Fitting a minibinder to a greasy surface ringed by arginines

This site posed a problem of mixed chemistry: a binder had to cover aromatic and aliphatic side chains while also accommodating the arginines around them. The target was a DUF4440 domain-containing protein from unclassified Gemmatimonadota, possibly just one domain of it. All structures and binding effects described here came from a prediction model, and none was measured at the bench.

The target sequence: MKPLPWLAACCVLAAPSLRAQTPEDEVLAVVRRVFDGMRAGDSAMARSAFDASARLVGVSTDSAGNPRVSLADIGQFLAAVGRPRADVWDERIWDTEVRVDGGLASVWTKYAFYRGEQFSHCGVDVFELVRRPDGWKIVHLADTRRTTNCWTAPK

The starting binder: DDDDDDEDFLELLDILLDFDRNGELDDPQKARVRRAARNGAFNAYPFYFFSDDDIAAVRRAAEA

Modelled complex:
Amino acid sequence: MKPLPWLAACCVLAAPSLRAQTPEDEVLAVVRRVFDGMRAGDSAMARSAFDASARLVGVSTDSAGNPRVSLADIGQFLAAVGRPRADVWDERIWDTEVRVDGGLASVWTKYAFYRGEQFSHCGVDVFELVRRPDGWKIVHLADTRRTTNCWTAPK
Amino acid sequence: DDDDDDEDFLELLDILLDFDRNGELDDPQKARVRRAARNGAFNAYPFYFFSDDDIAAVRRAAEA
Repeated sequence: MKPLPWLAACCVLAAPSLRAQTPEDEVLAVVRRVFDGMRAGDSAMARSAFDASARLVGVSTDSAGNPRVSLADIGQFLAAVGRPRADVWDERIWDTEVRVDGGLASVWTKYAFYRGEQFSHCGVDVFELVRRPDGWKIVHLADTRRTTNCWTAPK
Repeated sequence: DDDDDDEDFLELLDILLDFDRNGELDDPQKARVRRAARNGAFNAYPFYFFSDDDIAAVRRAAEA
């Protein structure tokens, strides 16, 4: 009585534990790593998602309805992520659109940001990513921000 | 010097965090917030984790 060779034929389930299966999944995982870093207060985790040349752009509206554009240093953003604090910084996203063409990607998403359970602001995040030898990296992050006319975040 | 800007940014960030929790500023914090406002720091630094309303509230508290 010999062992059945069919055990060798059942190797279909021995996939690695890698989570990302498509370029779109990989891109979204990089974006979610920023938010996971914010929740954990882990600036190294958040930094791992950004290219060294990354720029941050904020777009808001003053009381007269005029757009305001600000440019920010990625280093100060990441330093804030790592700063000790009492409350979890929780950015929630939904209605997320991911587009990929070769080594270029974009992510457009609604967001709402909370400090602990306290609502802070909402808007849209726009990410531009490029494929580097060591993975997808964010080169631009732009957002709008407001405290009114927000969508209801899903649970 | 960029190191001085980072130290300045983090000092202001700590004041914003303290105010968010406590709702008050002590006299050194008030003076620091007033200096930051004069120097345009609230427009220059990426306080992405605080709304414009939050910044306005801390600035009002510094003038009290």

At the start, the binder's first helix lay against target Q76, A79, A80 and R83. A binder loop set Y48 against target L56, A72, F77 and R145, and F49 in a pocket lined by target M38, F77, A80, V81, W89 and F113. Acidic residues of the third helix reached target R115 and T147. Mutations always refer to the binder, and each variant was compared with the parent, the best design up to that point.

1. L17F/Y48F/F49H was computed to be strongly unfavorable. In the loop, H49 lost target M38, A80 and V81, and F48 lost F77 and its backbone hydrogen bonds, although F17 in the first helix gained target W89. A smaller, polar ring probably suited the greasy pocket poorly, but its effect was not isolated.

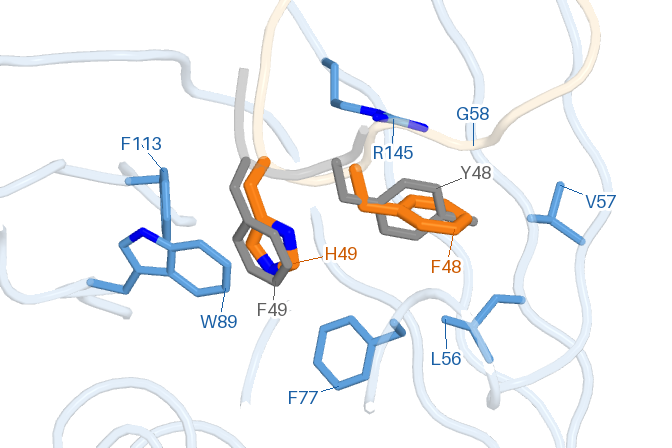
F49H and Y48F near target L56, F77, W89 and F113, with old side chains gray, new ones orange and target residues blue. Dashes in these pictures mark polar contacts in a single prediction; the text follows the consensus of the predictions, so the two can differ.

2. F9G/Y45Q was expected to hurt. Glycine removed the ring that had covered target Q76 and A80, and binder L10 and L13 slipped off target R83. New hydrogen bonds from G9 and Q45 to target Q76 apparently did not compensate.

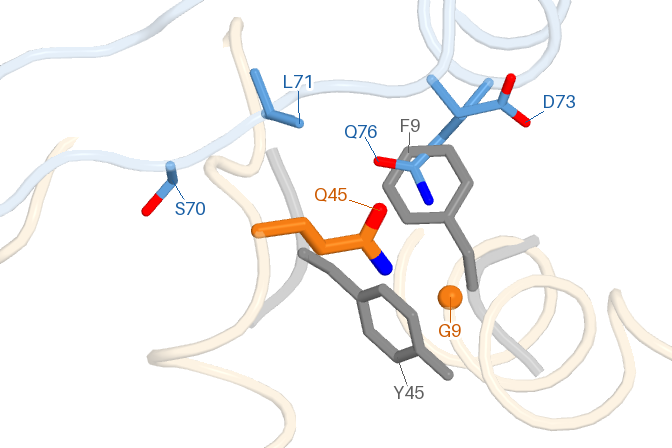
Y45Q and F9G near target L71, D73 and Q76, with the old binder laid onto the new pose.

3. D3E/D6L was predicted to be beneficial, and it became the parent. Position 3 had no steady contact either way. Binder D6 had hydrogen-bonded to target Q76 but sat close to target D73; leucine packed against Q76 without that like-charge pairing, a plausible source of the gain.

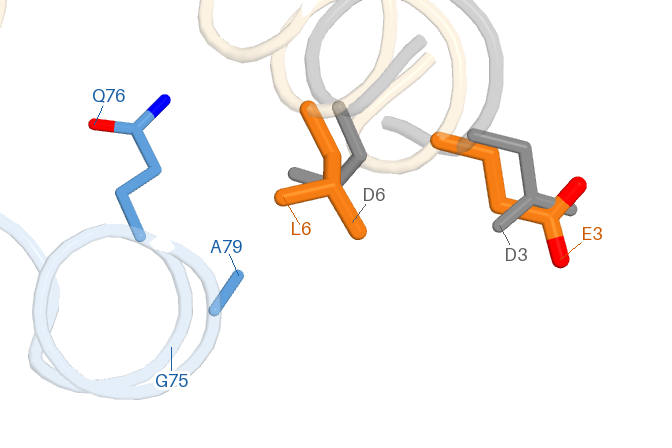
D6L and D3E, with target G75, Q76 and A79.

4. L13R/F49W was computed to be unfavorable. R13 found hydrogen bonds to the target backbone, but brought positive charge close to target R83 and R85. The bulkier W49 stayed in the pocket yet lost target M38. Either repulsion or a poorer fit could have been responsible.

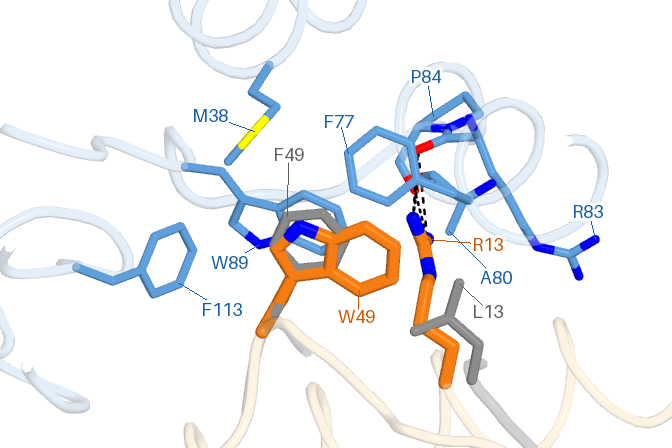
F49W and L13R among target M38, F77, R83 and W89.

5. L6F/D14F/D52T was expected to hurt badly. F6 added contact with target G75, but F14 traded a salt bridge to target R83 for packing, and T52 gave up the bridge to target R68. Binder F9 and L10 also lost packing, suggesting a less well seated first helix.

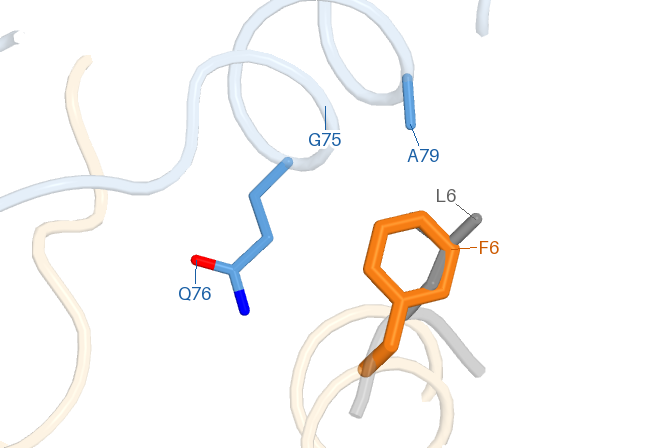
L6F beside target G75, Q76 and A79.

6. P46G/Y48F/D54E was computed to be favorable, and all three mutations were carried forward. G46 largely released target A72 and Q76, while F48 shed a hydrogen bond to target G58 and gained V57 and A72. The longer E54 kept the salt bridge to target R115 and also hydrogen-bonded to S120. Y48F had appeared in the unfavorable first variant too, so its own contribution remained unclear.

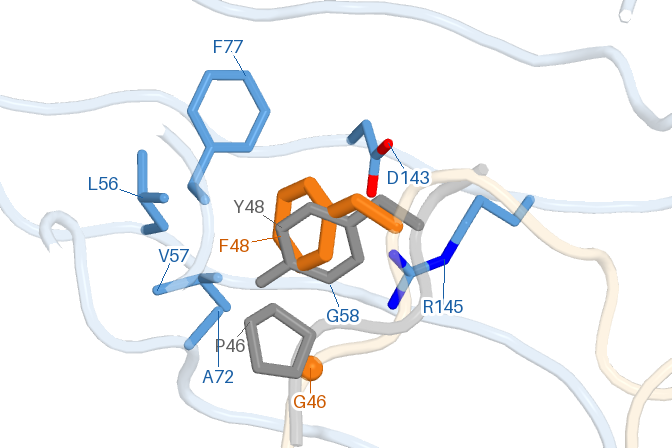
Y48F and P46G against target L56, V57, A72 and F77.

7. L10E/L13V/F49Y was predicted to be highly deleterious. E10 gained a salt bridge to target R83, and Y49 kept the pocket contacts while hydrogen-bonding to the backbone of target F77. The shorter V13, however, lost target A80 and only grazed R83. That loss, or the cost of burying a hydroxyl, may have outweighed the new bonds.

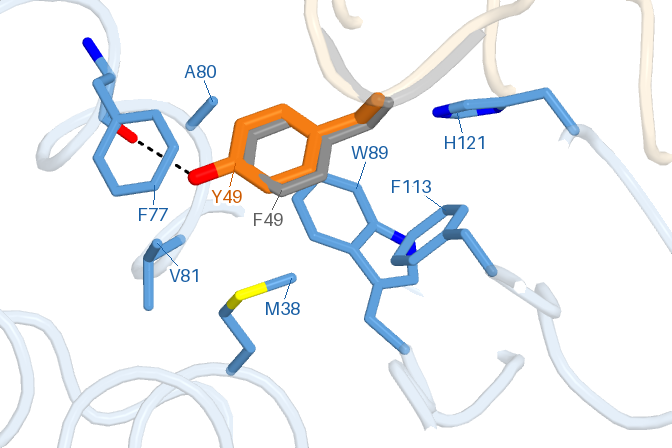
F49Y among target M38, F77, W89 and F113.

8. L17M/A44S/F49A was expected to help, and it replaced the parent. M17 settled against target R85, and S44 hydrogen-bonded to target Q76. A49 withdrew from much of the pocket, keeping target W89 and F113 and adding a backbone bond to S120. The loop rearranged: binder F48 now filled the pocket, and Y45 took over the patch around target L56 and V57. Alanine may have made room for this shift, though it was never tested alone.

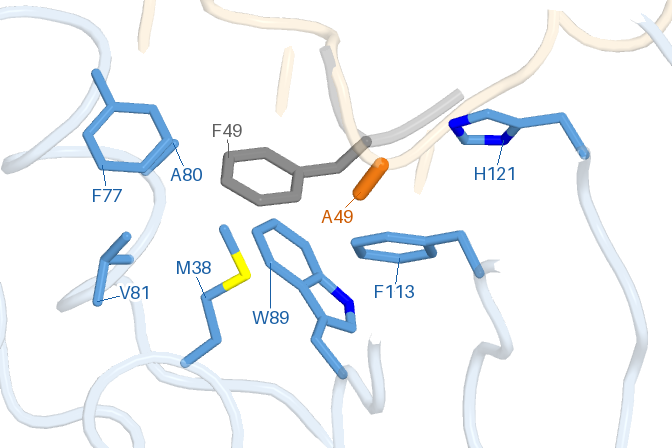
F49A with target M38, F77, W89 and F113.

9. G46N/D53P/E54D was predicted to be deleterious. N46 gained a hydrogen bond to target R145, but P53 lost the one to target T147. The shorter D54 still paired with target R115 but no longer reached S120. Binder S44 also lost target Q76, so the cost may have been spread across several polar contacts.

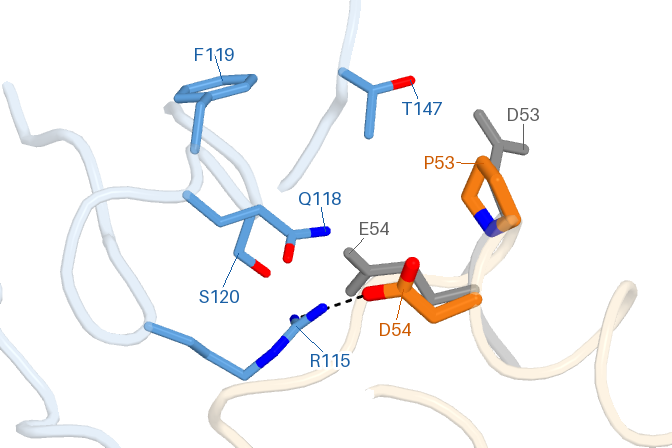
E54D and D53P near target R115, S120 and T147.

10. D20E/Y45V/F50L was computed to be unfavorable. Y45 had spanned a broad patch including target L56, F77 and L141, whereas valine reached only S70 and A72. L50 lost the ring's packing on target R115, and E20 kept its salt bridge to R115 but lost Q118. The largest contact loss was not necessarily the cause.

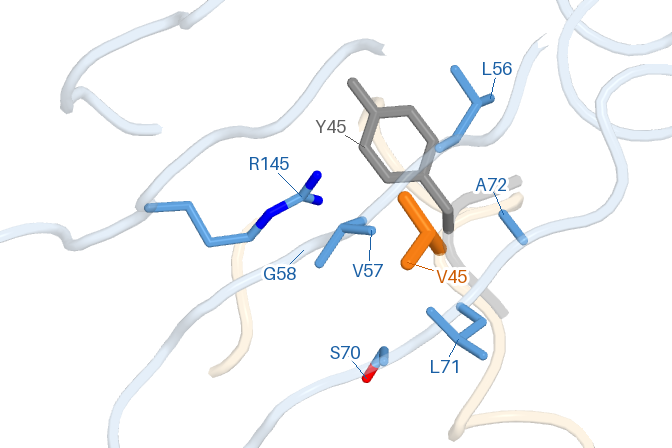
Y45V beside target L56, S70, L71 and A72.

11. E7R/D52Q was predicted to be neutral, so the parent stayed. Position 7 had no steady target contact with either charge. Q52 gave up the salt bridge to target R68 and the hydrogen bond to S60, which suggested that these links were dispensable.

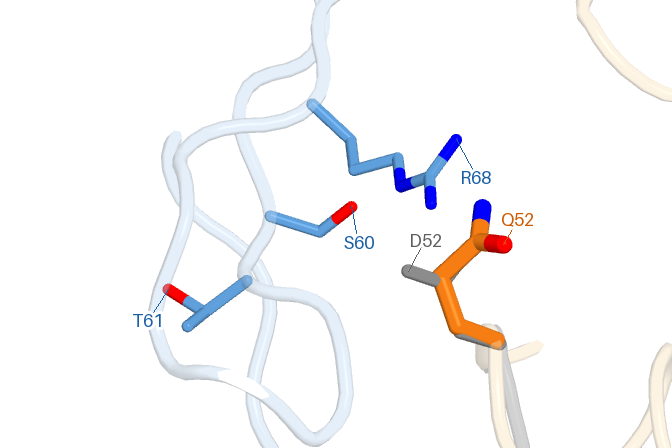
D52Q near target S60, T61 and R68.

12. F9I/M17Y/D52Y was expected to hurt considerably. I9 kept target Q76 but lost A80, and binder L13 came away from target W89. Y17 made new hydrogen bonds around target D87, while Y52 exchanged its polar links for packing on target S60 and R145. Poorer seating of the first helix was one possible reason.

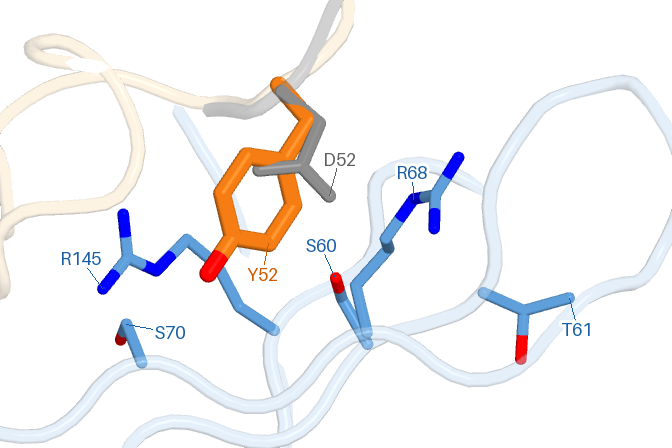
D52Y with target S60, R68 and R145.

13. D20Q/A49V/D52N was computed to be unfavorable. Q20 escaped the like charge of target D87 but lost R115 and Q118 as bonding partners, and N52 kept only target S60. V49 made the same contacts as alanine, yet binder F48 lost target A80 and F113, hinting that the branched side chain crowded its neighbor.

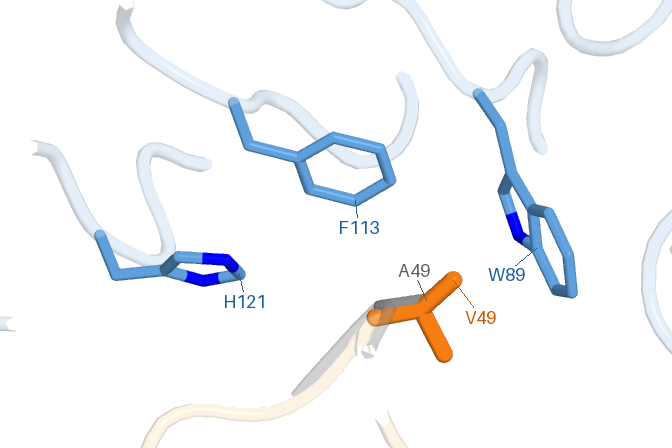
A49V against target W89, F113 and H121.

14. L10V/F42M/S44E was predicted to be severely deleterious. In the parent, L10 had packed against target A79 and R83, the F42 backbone had bonded to target R68, and S44 to target Q76. The variant could not be placed on the target with confidence, so no new contacts were available to explain the result.

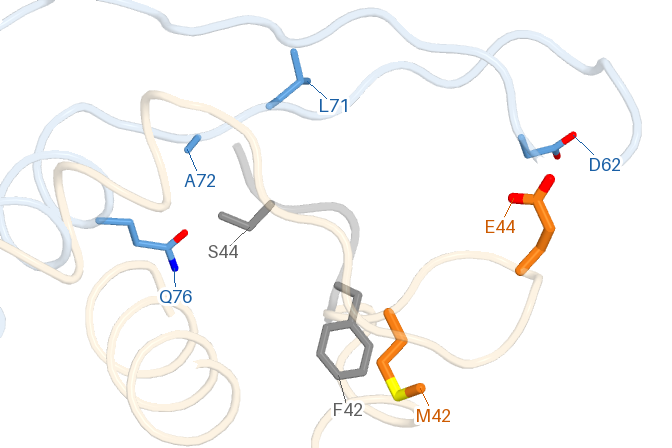
S44E and F42M near target L71, A72 and Q76, with the variant laid onto the earlier design's pose.

15. D52Q/D53E was expected to make little difference and was not kept. E53 preserved the hydrogen bond to target T147. Q52 again surrendered target R68 and S60 as bonding partners, with no apparent cost.

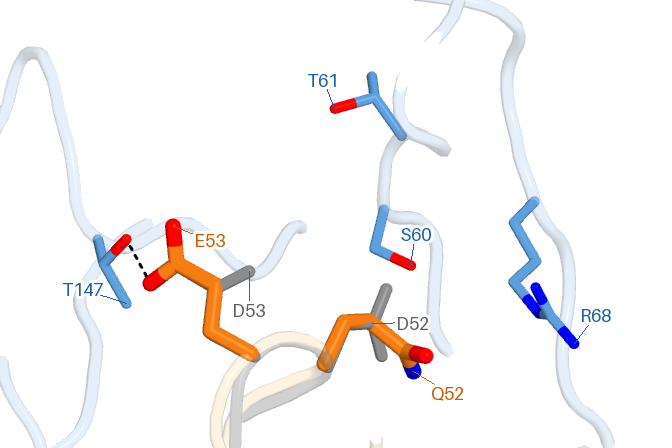
D52Q and D53E with target S60, R68 and T147.

16. F9K/N43K/S44A was expected to hurt. K9 lost target A80, while K43 and A44 dropped their predecessors' hydrogen bonds to target R68 and Q76. Binder Y45 also let go of target L71. Lost packing and added positive charge near an arginine-rich surface were both plausible causes.

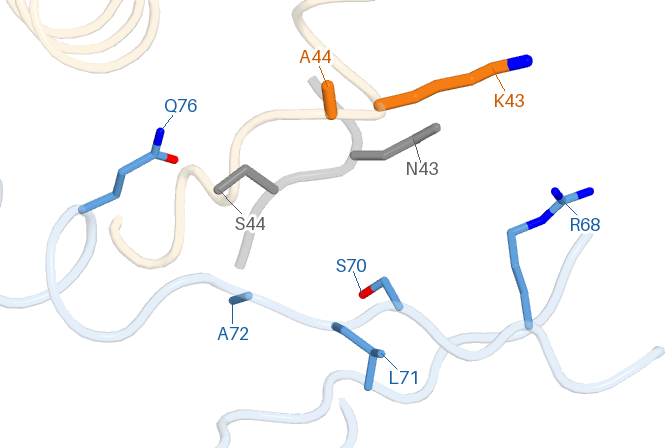
N43K and S44A near target R68, L71 and Q76.

17. F48H/A49I/E54D was computed to be markedly unfavorable. H48 lost target M38, A80, W89 and F113, largely vacating the pocket. I49 added no contacts over alanine, and D54 again fell short of target S120. As in the first variant, histidine appeared a poor substitute for the buried phenylalanine, although other mutations accompanied it both times.

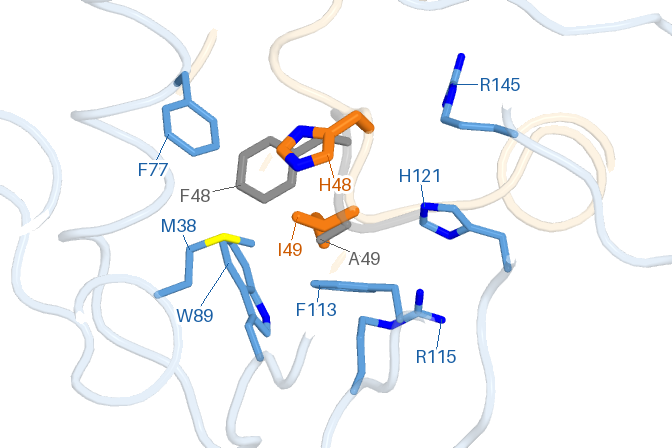
F48H and A49I among target M38, F77, W89 and F113.

18. Y45P/D53E was predicted to be neutral, leaving the parent in place. E53 still bonded to target T147, but P45 retained only target L56 and A72 from tyrosine's broad footprint. The contacts did not explain this tolerance, which cautioned against blaming variant 10 on the lost ring alone.

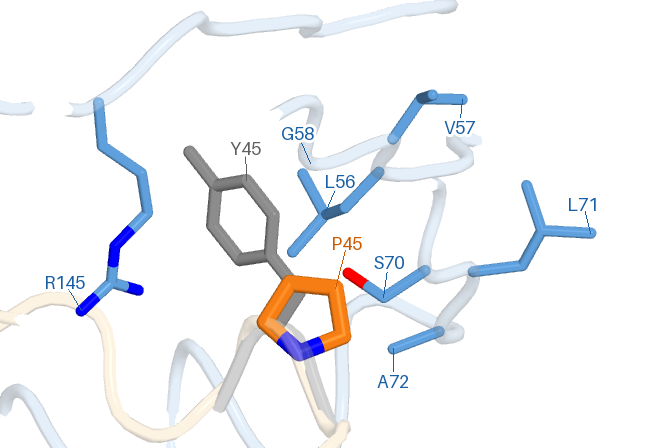
Y45P beside target L56, L71 and A72.

The best design overall was variant 8, which carried D3E/D6L/L17M/A44S/P46G/Y48F/F49A/D54E. It had a confidently modelled interface and was predicted to be far better than the start.

Its sequence: DDEDDLEDFLELLDILMDFDRNGELDDPQKARVRRAARNGAFNSYGFFAFSDDEIAAVRRAAEA

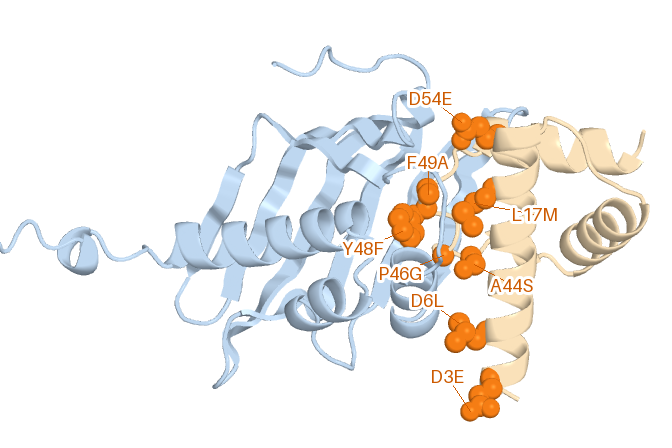
The final complex, with the target pale blue, the binder pale orange and side chains that differ from the start as orange spheres.

Since mutations always came in groups, the lessons for single positions remained inferences. Above all, the predictions favored a phenylalanine in the pocket formed by target M38, F77, A80, W89 and F113, best supplied from binder position 48 with a small alanine at 49. They also favored nonpolar binder residues L6, F9, L10, L13 and M17 along the target stretch from Q76 to R85. Around that core, they favored acids at binder 14, 20 and 54 facing target R83 and R115, with glutamate's reach at 54, and a serine at 44 for target Q76.

Binder positions 7, 45, 52 and 53 tolerated some substitutions, even where contacts were lost. The predictions argued against histidine in the pocket, branched side chains at 49, smaller or charged residues at 9, 10 and 13, and like charges facing target D73 or R83. Extra hydrogen bonds did not rescue variants that had given up nonpolar packing along the first helix.